The target is a Gfo/Idh/MocA family protein from the Terrabacteria group.

Target sequence: MKYALIGCGRIAVNHIKAVVENNIDMVAACDIKLEKIDQLVEKTKYNKDFKKYSDYKKMIDENLDLDFVSIATESGIHAEIALYCIENGINVIIEKPMAMSMEDANKIINLSKEKM

Starting nanobody, with both chains numbered sequentially: QVQLQESGGGLVQAGGSLRLSCAASGTGFRILRRGWYRQAPGKEREFVATIRSSGRTAYADSVKGRFTISRDNAKNTVYLQMNSLKPEDTAVYYCAVKVIDLEVPFVAQAYWGQGTQVTVSS

Co-folded model of the target and the binder:
Amino acid sequence: MKYALIGCGRIAVNHIKAVVENNIDMVAACDIKLEKIDQLVEKTKYNKDFKKYSDYKKMIDENLDLDFVSIATESGIHAEIALYCIENGINVIIEKPMAMSMEDANKIINLSKEKM
Amino acid sequence: QVQLQESGGGLVQAGGSLRLSCAASGTGFRILRRGWYRQAPGKEREFVATIRSSGRTAYADSVKGRFTISRDNAKNTVYLQMNSLKPEDTAVYYCAVKVIDLEVPFVAQAYWGQGTQVTVSS
Repeated sequence: MKYALIGCGRIAVNHIKAVVENNIDMVAACDIKLEKIDQLVEKTKYNKDFKKYSDYKKMIDENLDLDFVSIATESGIHAEIALYCIENGINVIIEKPMAMSMEDANKIINLSKEKM
Repeated sequence: QVQLQESGGGLVQAGGSLRLSCAASGTGFRILRRGWYRQAPGKEREFVATIRSSGRTAYADSVKGRFTISRDNAKNTVYLQMNSLKPEDTAVYYCAVKVIDLEVPFVAQAYWGQGTQVTVSS
């Protein structure tokens, strides 16, 4: 089972803890500021190799066999990221809020039904 | 289940061209996206190109402008046109597909071909 993390800010520490505790194969991580990925590795002492990306679409495009991602961004782009993942057959783990508007929420629901 | 058949590999001189094909067969699934990956001896498998059901494509930086991914949906086949080949393109090339099983539509899975050898001599 292959996993990736999108968003490497302060919330991401908890996602890395879960990755380590469950022996999850994290193959990639993404943040628009690459230094945030390095800071997360330093803070959590994460010691396994993975690919670093600044563009989540490129990360998803290059890793066809991703099974699931978690979204730990602090911005309101969770719905956009989730829609892209679902379009590419990737299960998404989102802490709340799931979507920033009713329009985005309806898009996610409709795409999930269509893709699943 | 999905079965993948790759073809088109071989030995070619630097600057030459090859066209890889990957035909997908089987029933009970819908293909979400297709891609090509490669693995040189002693290296990790790396991304080469992908094409989605929408027709949208993406390429690794190392092959942009030289390689073109395309598809024939009627034949369930994806192609990789490789031009201006370099010795560093030498690798086993793998076709991969991401599918949804029509009986278990909430689970998407990746399937991999057996690989086809591409060798580019200097």

Every structure and outcome here is computed, and nothing has been measured in a lab.

## Trial 1: R30K

Predicted engagement of the target by the R30K variant is essentially unchanged. Neither arginine nor lysine makes a steady contact from this CDR1 position, so we keep the starting design as the current lead.

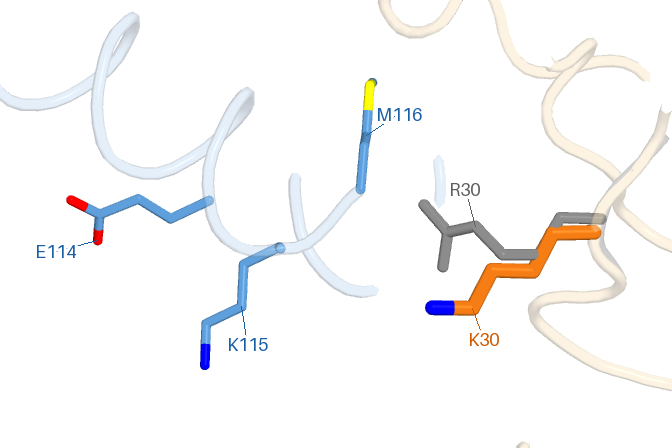
R30K near target Glu114, Lys115 and Met116, with the old side chain gray, the new one orange and the target blue. In every panel, a dashed line is a polar contact in that particular model; only those that persist from model to model count as bonds in the text.

## Trial 2: R33Y

With R33Y, the predicted affinity falls sharply. In CDR1, Arg33 hydrogen-bonds to the backbone of target Ile60 and Asp61, lies against Leu64, and both touches and hydrogen-bonds to Asn88. Tyrosine leaves no reliable binding arrangement, perhaps because a rigid ring cannot fit where a flexible chain does.

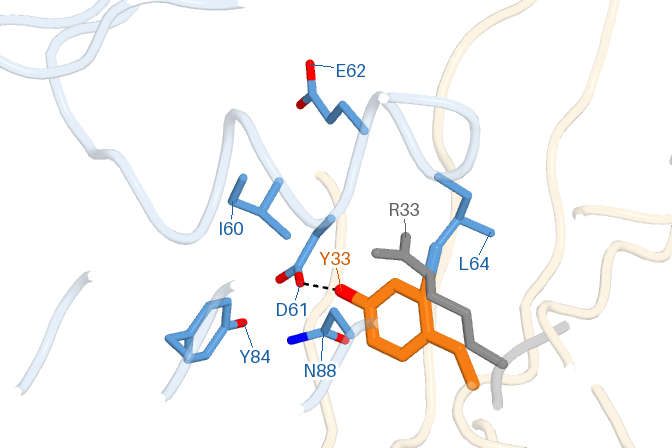
R33Y with target Ile60, Asp61, Leu64 and Asn88.

## Trial 3: I100K

With I100K installed, we expect a superior binder. Ile100, in CDR3, has no steady contact, and lysine only grazes target Lys115 and Met116, which hardly explains the gain. This becomes the current lead.

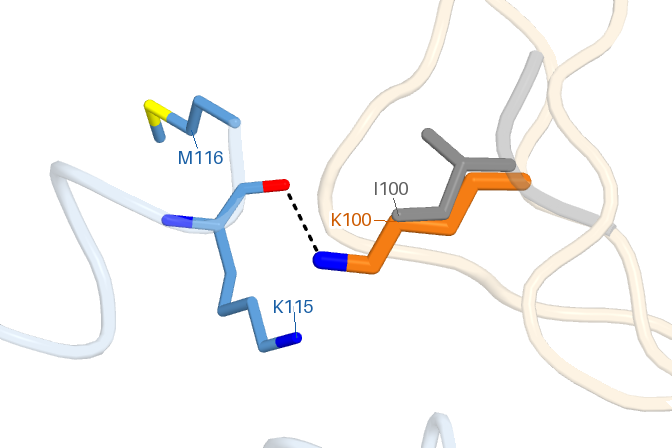
I100K beside target Lys115 and Met116.

## Trial 4: F106D

Modelled engagement by the F106D variant holds about level. The CDR3 phenylalanine brushes target Asn91 and Met116, while aspartate brushes only Asn91. The ring seems to contribute little, and the current lead stands.

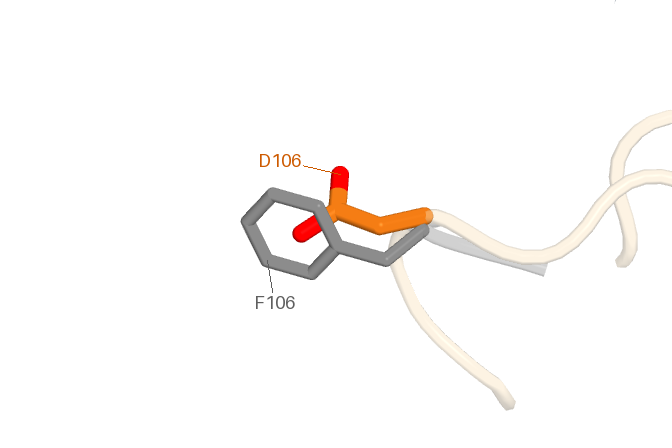
F106D, with the old binder laid onto the new pose and no target residue close enough to draw.

## Trial 5: R33Y

With R33Y, now on the Lys100 design, predicted affinity again drops steeply. Arginine's contacts with target Ile60, Leu64 and Asn88 give way to a complex that cannot be modelled with confidence. The CDR3 improvement does not rescue tyrosine.

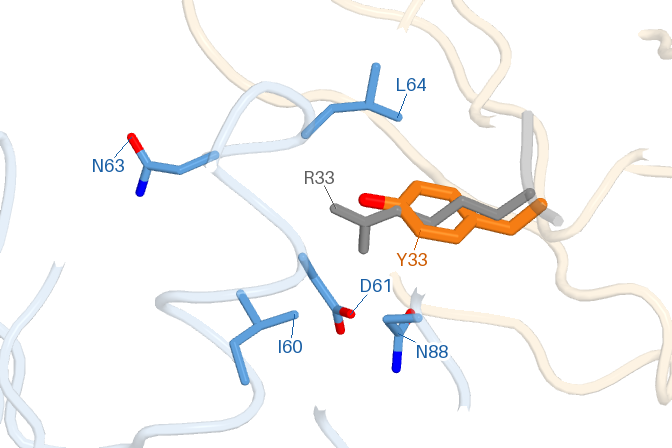
R33Y with target Ile60, Leu64 and Asn88.

## Trial 6: R33K + T50Y + R52K + K98Q

With R33K + T50Y + R52K + K98Q installed, the prediction is a far inferior binder, with no dependable placement. Look at what is disturbed besides Arg33. In CDR2, Thr50 rests on target Asp61, while Arg52 forms a salt bridge with it and hydrogen-bonds to Tyr84 and Asn88. In CDR3, Lys98 hydrogen-bonds to the backbone of target Leu64 and Leu66. We cannot apportion the blame.

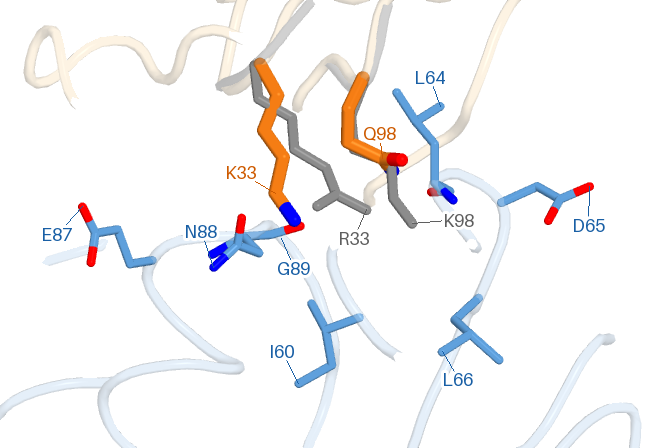
R33K + K98Q laid onto the earlier pose, with target Ile60, Leu64, Leu66 and Asn88.

## Trial 7: A58P + P105D

Computed engagement by the A58P + P105D variant stays much the same. In CDR2, Pro58 sits more snugly on target Asp61 than alanine does, but framework Phe47 loses that contact. In CDR3, Asp105 gives up proline's faint touch on target Met116. We keep neither replacement.

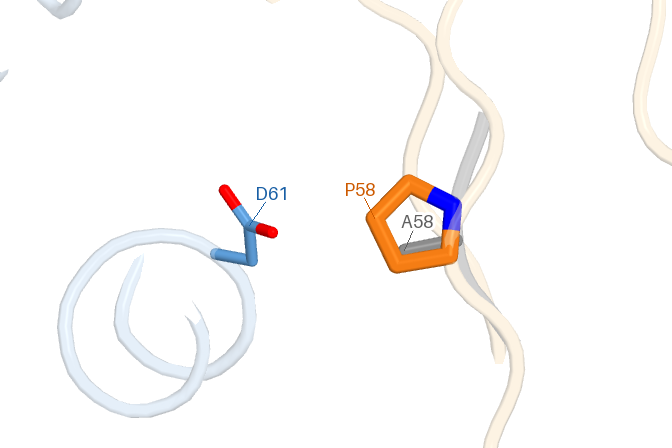
A58P beside target Asp61, with the old binder laid onto the new pose.

## Trial 8: R33N

With R33N, predicted affinity stays about where it was. Asparagine still touches target Leu64 and hydrogen-bonds to Asn88. The bond to Ile60's backbone goes, but the binder's Lys98 gains one to the backbone of target Gly89. A positive charge at 33 thus appears dispensable, though the current lead stays.

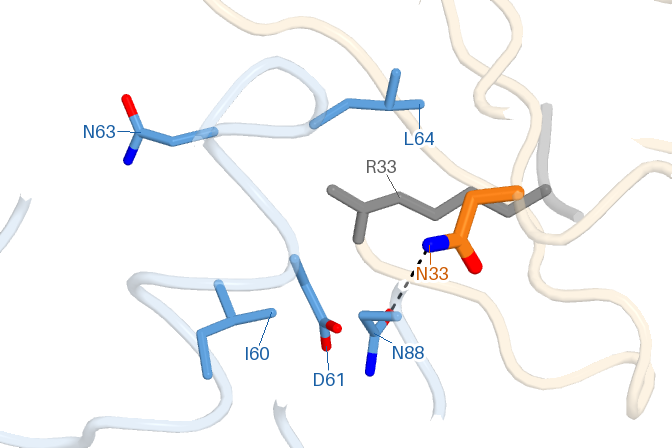
R33N with target Ile60, Leu64 and Asn88.

## Trial 9: T50G + S54T + A58L + A96T

With T50G + S54T + A58L + A96T installed, we expect a much poorer binder, and no credible complex emerges. The binder's Thr50 and Ala58 border target Asp61, its Ala96 in CDR3 lies against Leu64, and its Ser54 has no steady partner. Lost support or crowding could be responsible, but no replacement is isolated.

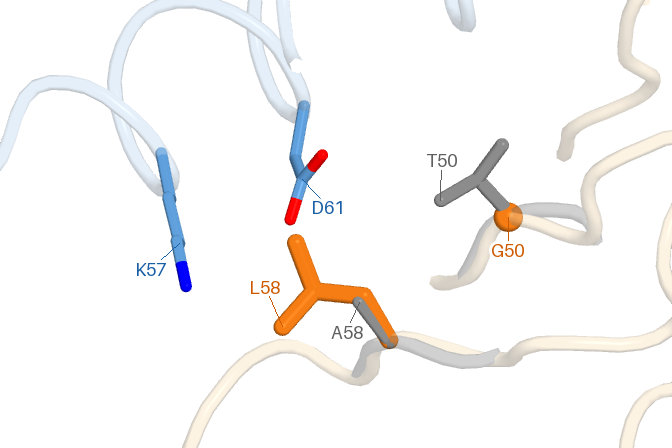
A58L + T50G laid onto the earlier pose, with target Lys57 and Asp61.

## Trial 10: R33G

Predicted engagement by the R33G variant strengthens. Glycine surrenders arginine's hydrogen bonds and only skims target Leu64, and Phe47 leaves target Asp61. Yet the binder's Thr50, Arg52 and Lys98 gain hydrogen bonds to the backbone of target Asp61, Ile60 and Gly89, respectively. Removing the side chain may let these neighbours settle closer. This is now the current lead.

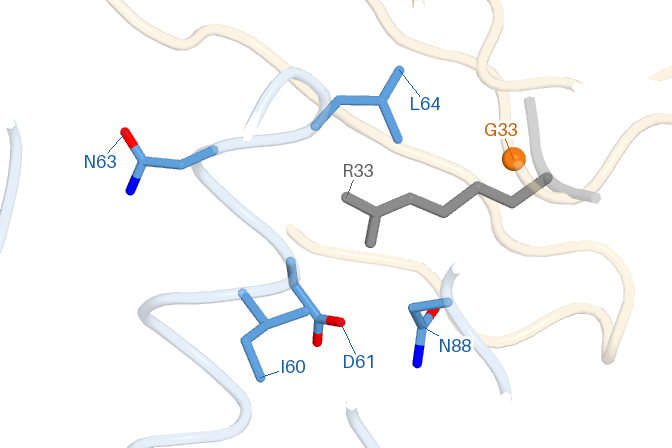
R33G with target Ile60, Asp61, Leu64 and Asn88.

## Trial 11: A96K + A110V

With A96K + A110V, the modelled affinity falls a long way. Lys96 touches target Leu64 and Asp65 and forms a salt bridge with the latter, Val110 keeps alanine's contact with Asp65, and the binder's Arg56 reaches target Lys57. But framework Tyr37 and Trp112 stop packing against Leu64 and Asp65, respectively. The added CDR3 bulk plausibly pushes these rings away, at a cost the salt bridge cannot repay.

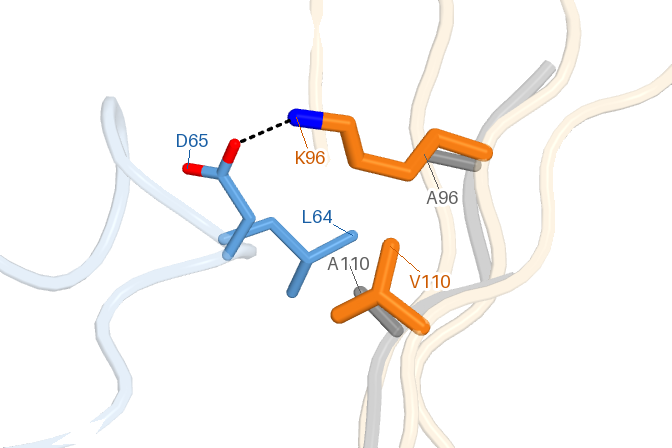
A96K + A110V against target Leu64 and Asp65.

## Trial 12: G33R + R34M + A58P + V107T

With G33R + R34M + A58P + V107T installed, the binder is predicted to improve. Arg33 again bonds to target Asn88 and the backbone of Ile60 and Asp61. Pro58 settles on target Asp61, and Ala96 on Leu64. Met34 grazes Leu64 as arginine did, and position 107 still has no steady contact. Meanwhile, Arg52 loses its Ile60 bond, Asp61 salt bridge and Asn88 packing. All four replacements enter the current lead, and the credit belongs to the set.

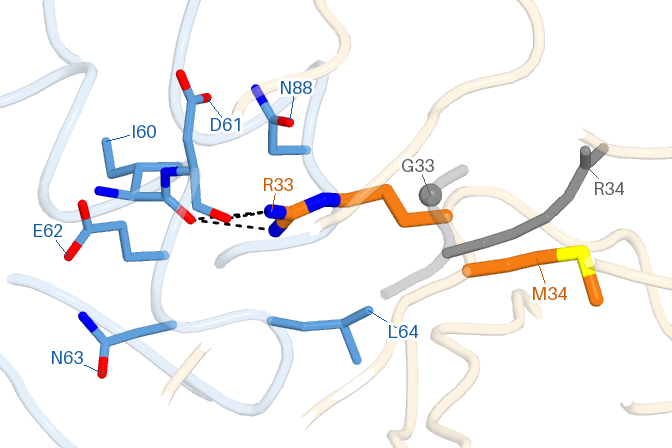
G33R + R34M with target Ile60, Asp61, Leu64 and Asn88.

## Trial 13: P105D + Q109S

Engagement by the P105D + Q109S variant is computed to remain about the same. The binder's Pro105 and Phe106 contacts with target Met116 disappear, and position 109 has no steady partner either way. Met116 looks peripheral, and we carry neither replacement forward.

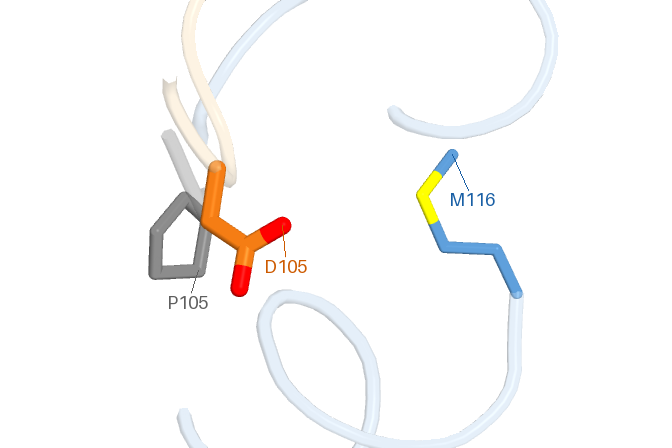
P105D near target Met116.

## Trial 14: P58N

With P58N, the predicted affinity falls. Asparagine still touches target Asp61, but the binder's Arg33 loses its bond to that residue's backbone, and Arg56 loses its salt bridge to it. Phe106 also leaves target Met116. Compact, nonpolar proline may better support the arrangement around Asp61, so it stays.

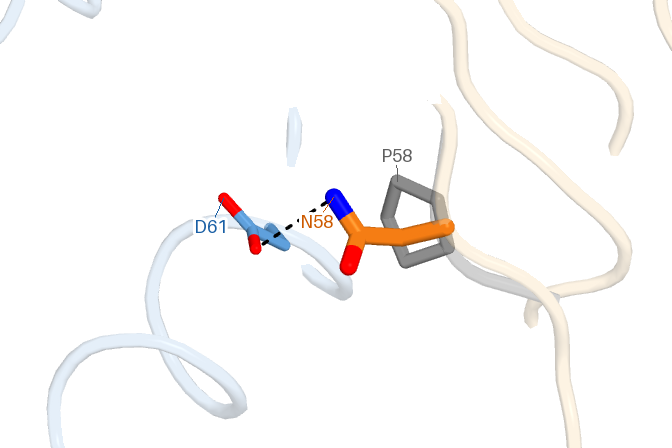
P58N beside target Asp61.

## Trial 15: Q109S

With Q109S alone, we expect an equivalent binder. Neither glutamine nor serine contacts the target steadily from this CDR3 position, and the current lead is retained.

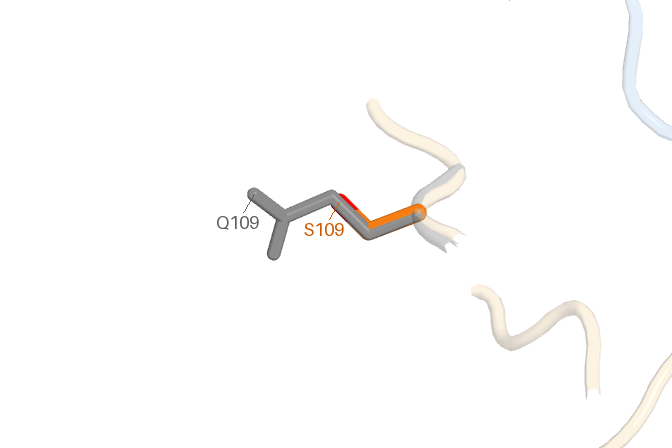
Q109S, with no target residue close enough to draw.

## Trial 16: A110R

Predicted engagement by the A110R variant weakens drastically. Ala110 sits against target Asp65, so a positive charge might seem attractive, yet arginine yields no trustworthy complex. Together with the variant containing Val110, this suggests there is room only for something small.

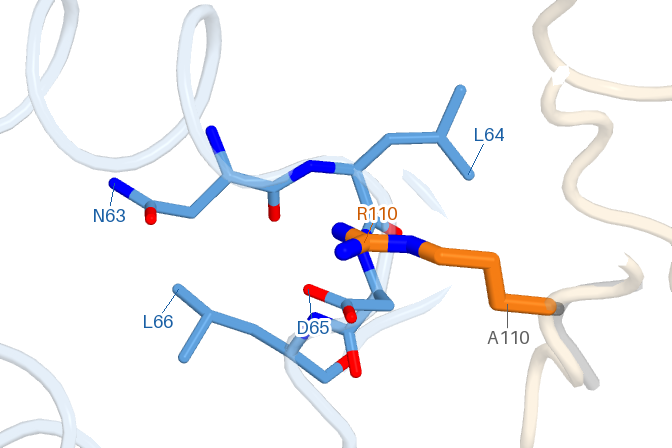
A110R laid onto the earlier pose, with target Leu64, Asp65 and Leu66.

## Trial 17: S53D + P105D

With S53D + P105D, the predicted affinity rises. Position 53, in CDR2, has no steady contact before or after, and the binder's contacts from 105 and 106 to target Met116 vanish, so contacts do not explain the gain. P105D's earlier neutral pairings hint at Asp53, but it is never tested alone. Both join the current lead.

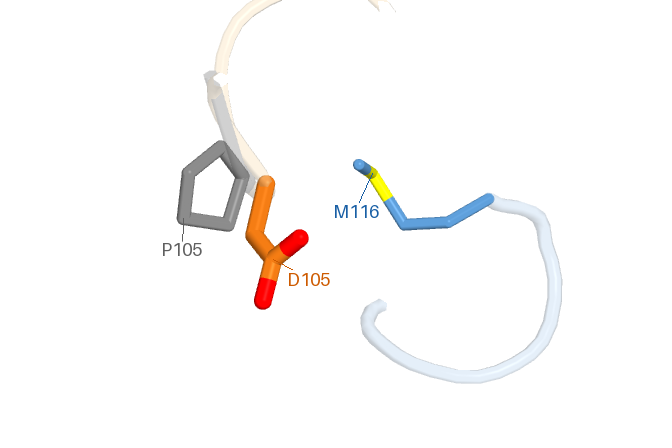
P105D near target Met116.

## Trial 18: Q109S

With Q109S installed on this newer design, the prediction is again a comparable binder. Shortening a polar side chain with no steady partner seems immaterial, and Gln109 stays.

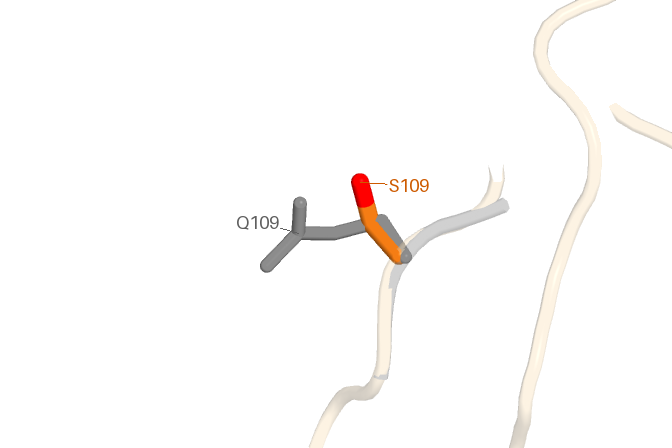
Q109S, with no target residue within drawing range.

## Trial 19: D101G

Modelled engagement by the D101G variant is about unchanged. Neither aspartate nor glycine holds a contact from this part of CDR3, and we leave the replacement behind.

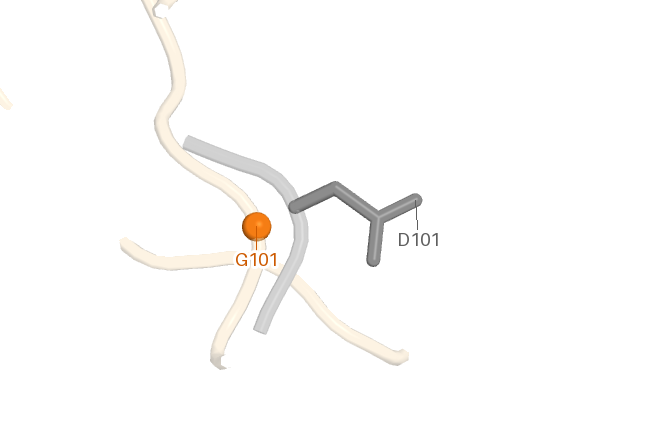
D101G, with the old binder laid onto the new pose and no target residue near enough to show.

## What this target wants

The best design comes from trial 17. It carries R34M + S53D + A58P + I100K + P105D + V107T and is predicted to bind far better than the start, through a confidently modelled interface.

Final sequence: QVQLQESGGGLVQAGGSLRLSCAASGTGFRILRMGWYRQAPGKEREFVATIRDSGRTPYADSVKGRFTISRDNAKNTVYLQMNSLKPEDTAVYYCAVKVKDLEVDFTAQAYWGQGTQVTVSS

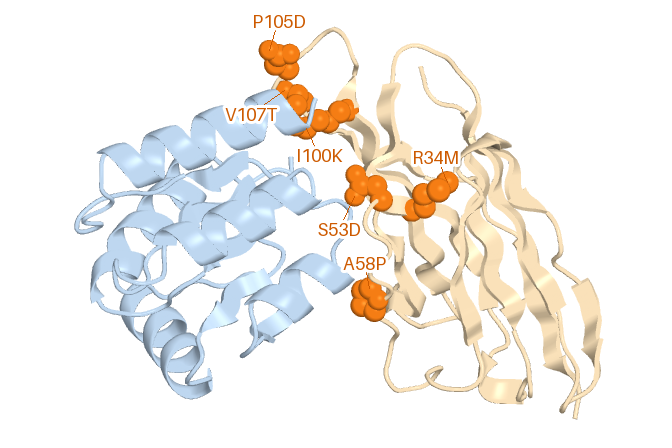
The final complex, target pale blue and binder pale orange, with side chains that differ from the start as orange spheres.

The predictions favor hydrogen-bond donors facing the target's exposed backbone. The binder's Arg33 reaches Ile60 and Asp61, Thr50 reaches Asp61, Tyr37 reaches Glu62 and Leu64, and Lys98 reaches Leu64, Leu66 and Gly89. All four also pack around target Leu64. In CDR2, Arg52 and Arg56 end up in salt bridges with target Glu87 and Asp61, respectively.

They also favor compact residues where the surfaces meet: binder Pro58 on target Asp61, Ala96 on Leu64, Ala108 on Gly89 and Ala110 on Asp65. The alanines at 96 and 110 seem to leave room for framework Tyr37 and Trp112. Position 33 accepts arginine, asparagine or glycine, while 30, 101, 106 and 109 tolerate the replacements tried. Lysine is preferred to isoleucine at 100, for unclear reasons.

Finally, the predictions argue against tyrosine at 33, asparagine at 58, and added bulk in the pair at 96 and 110, even when it offers a charge partner for target Asp65.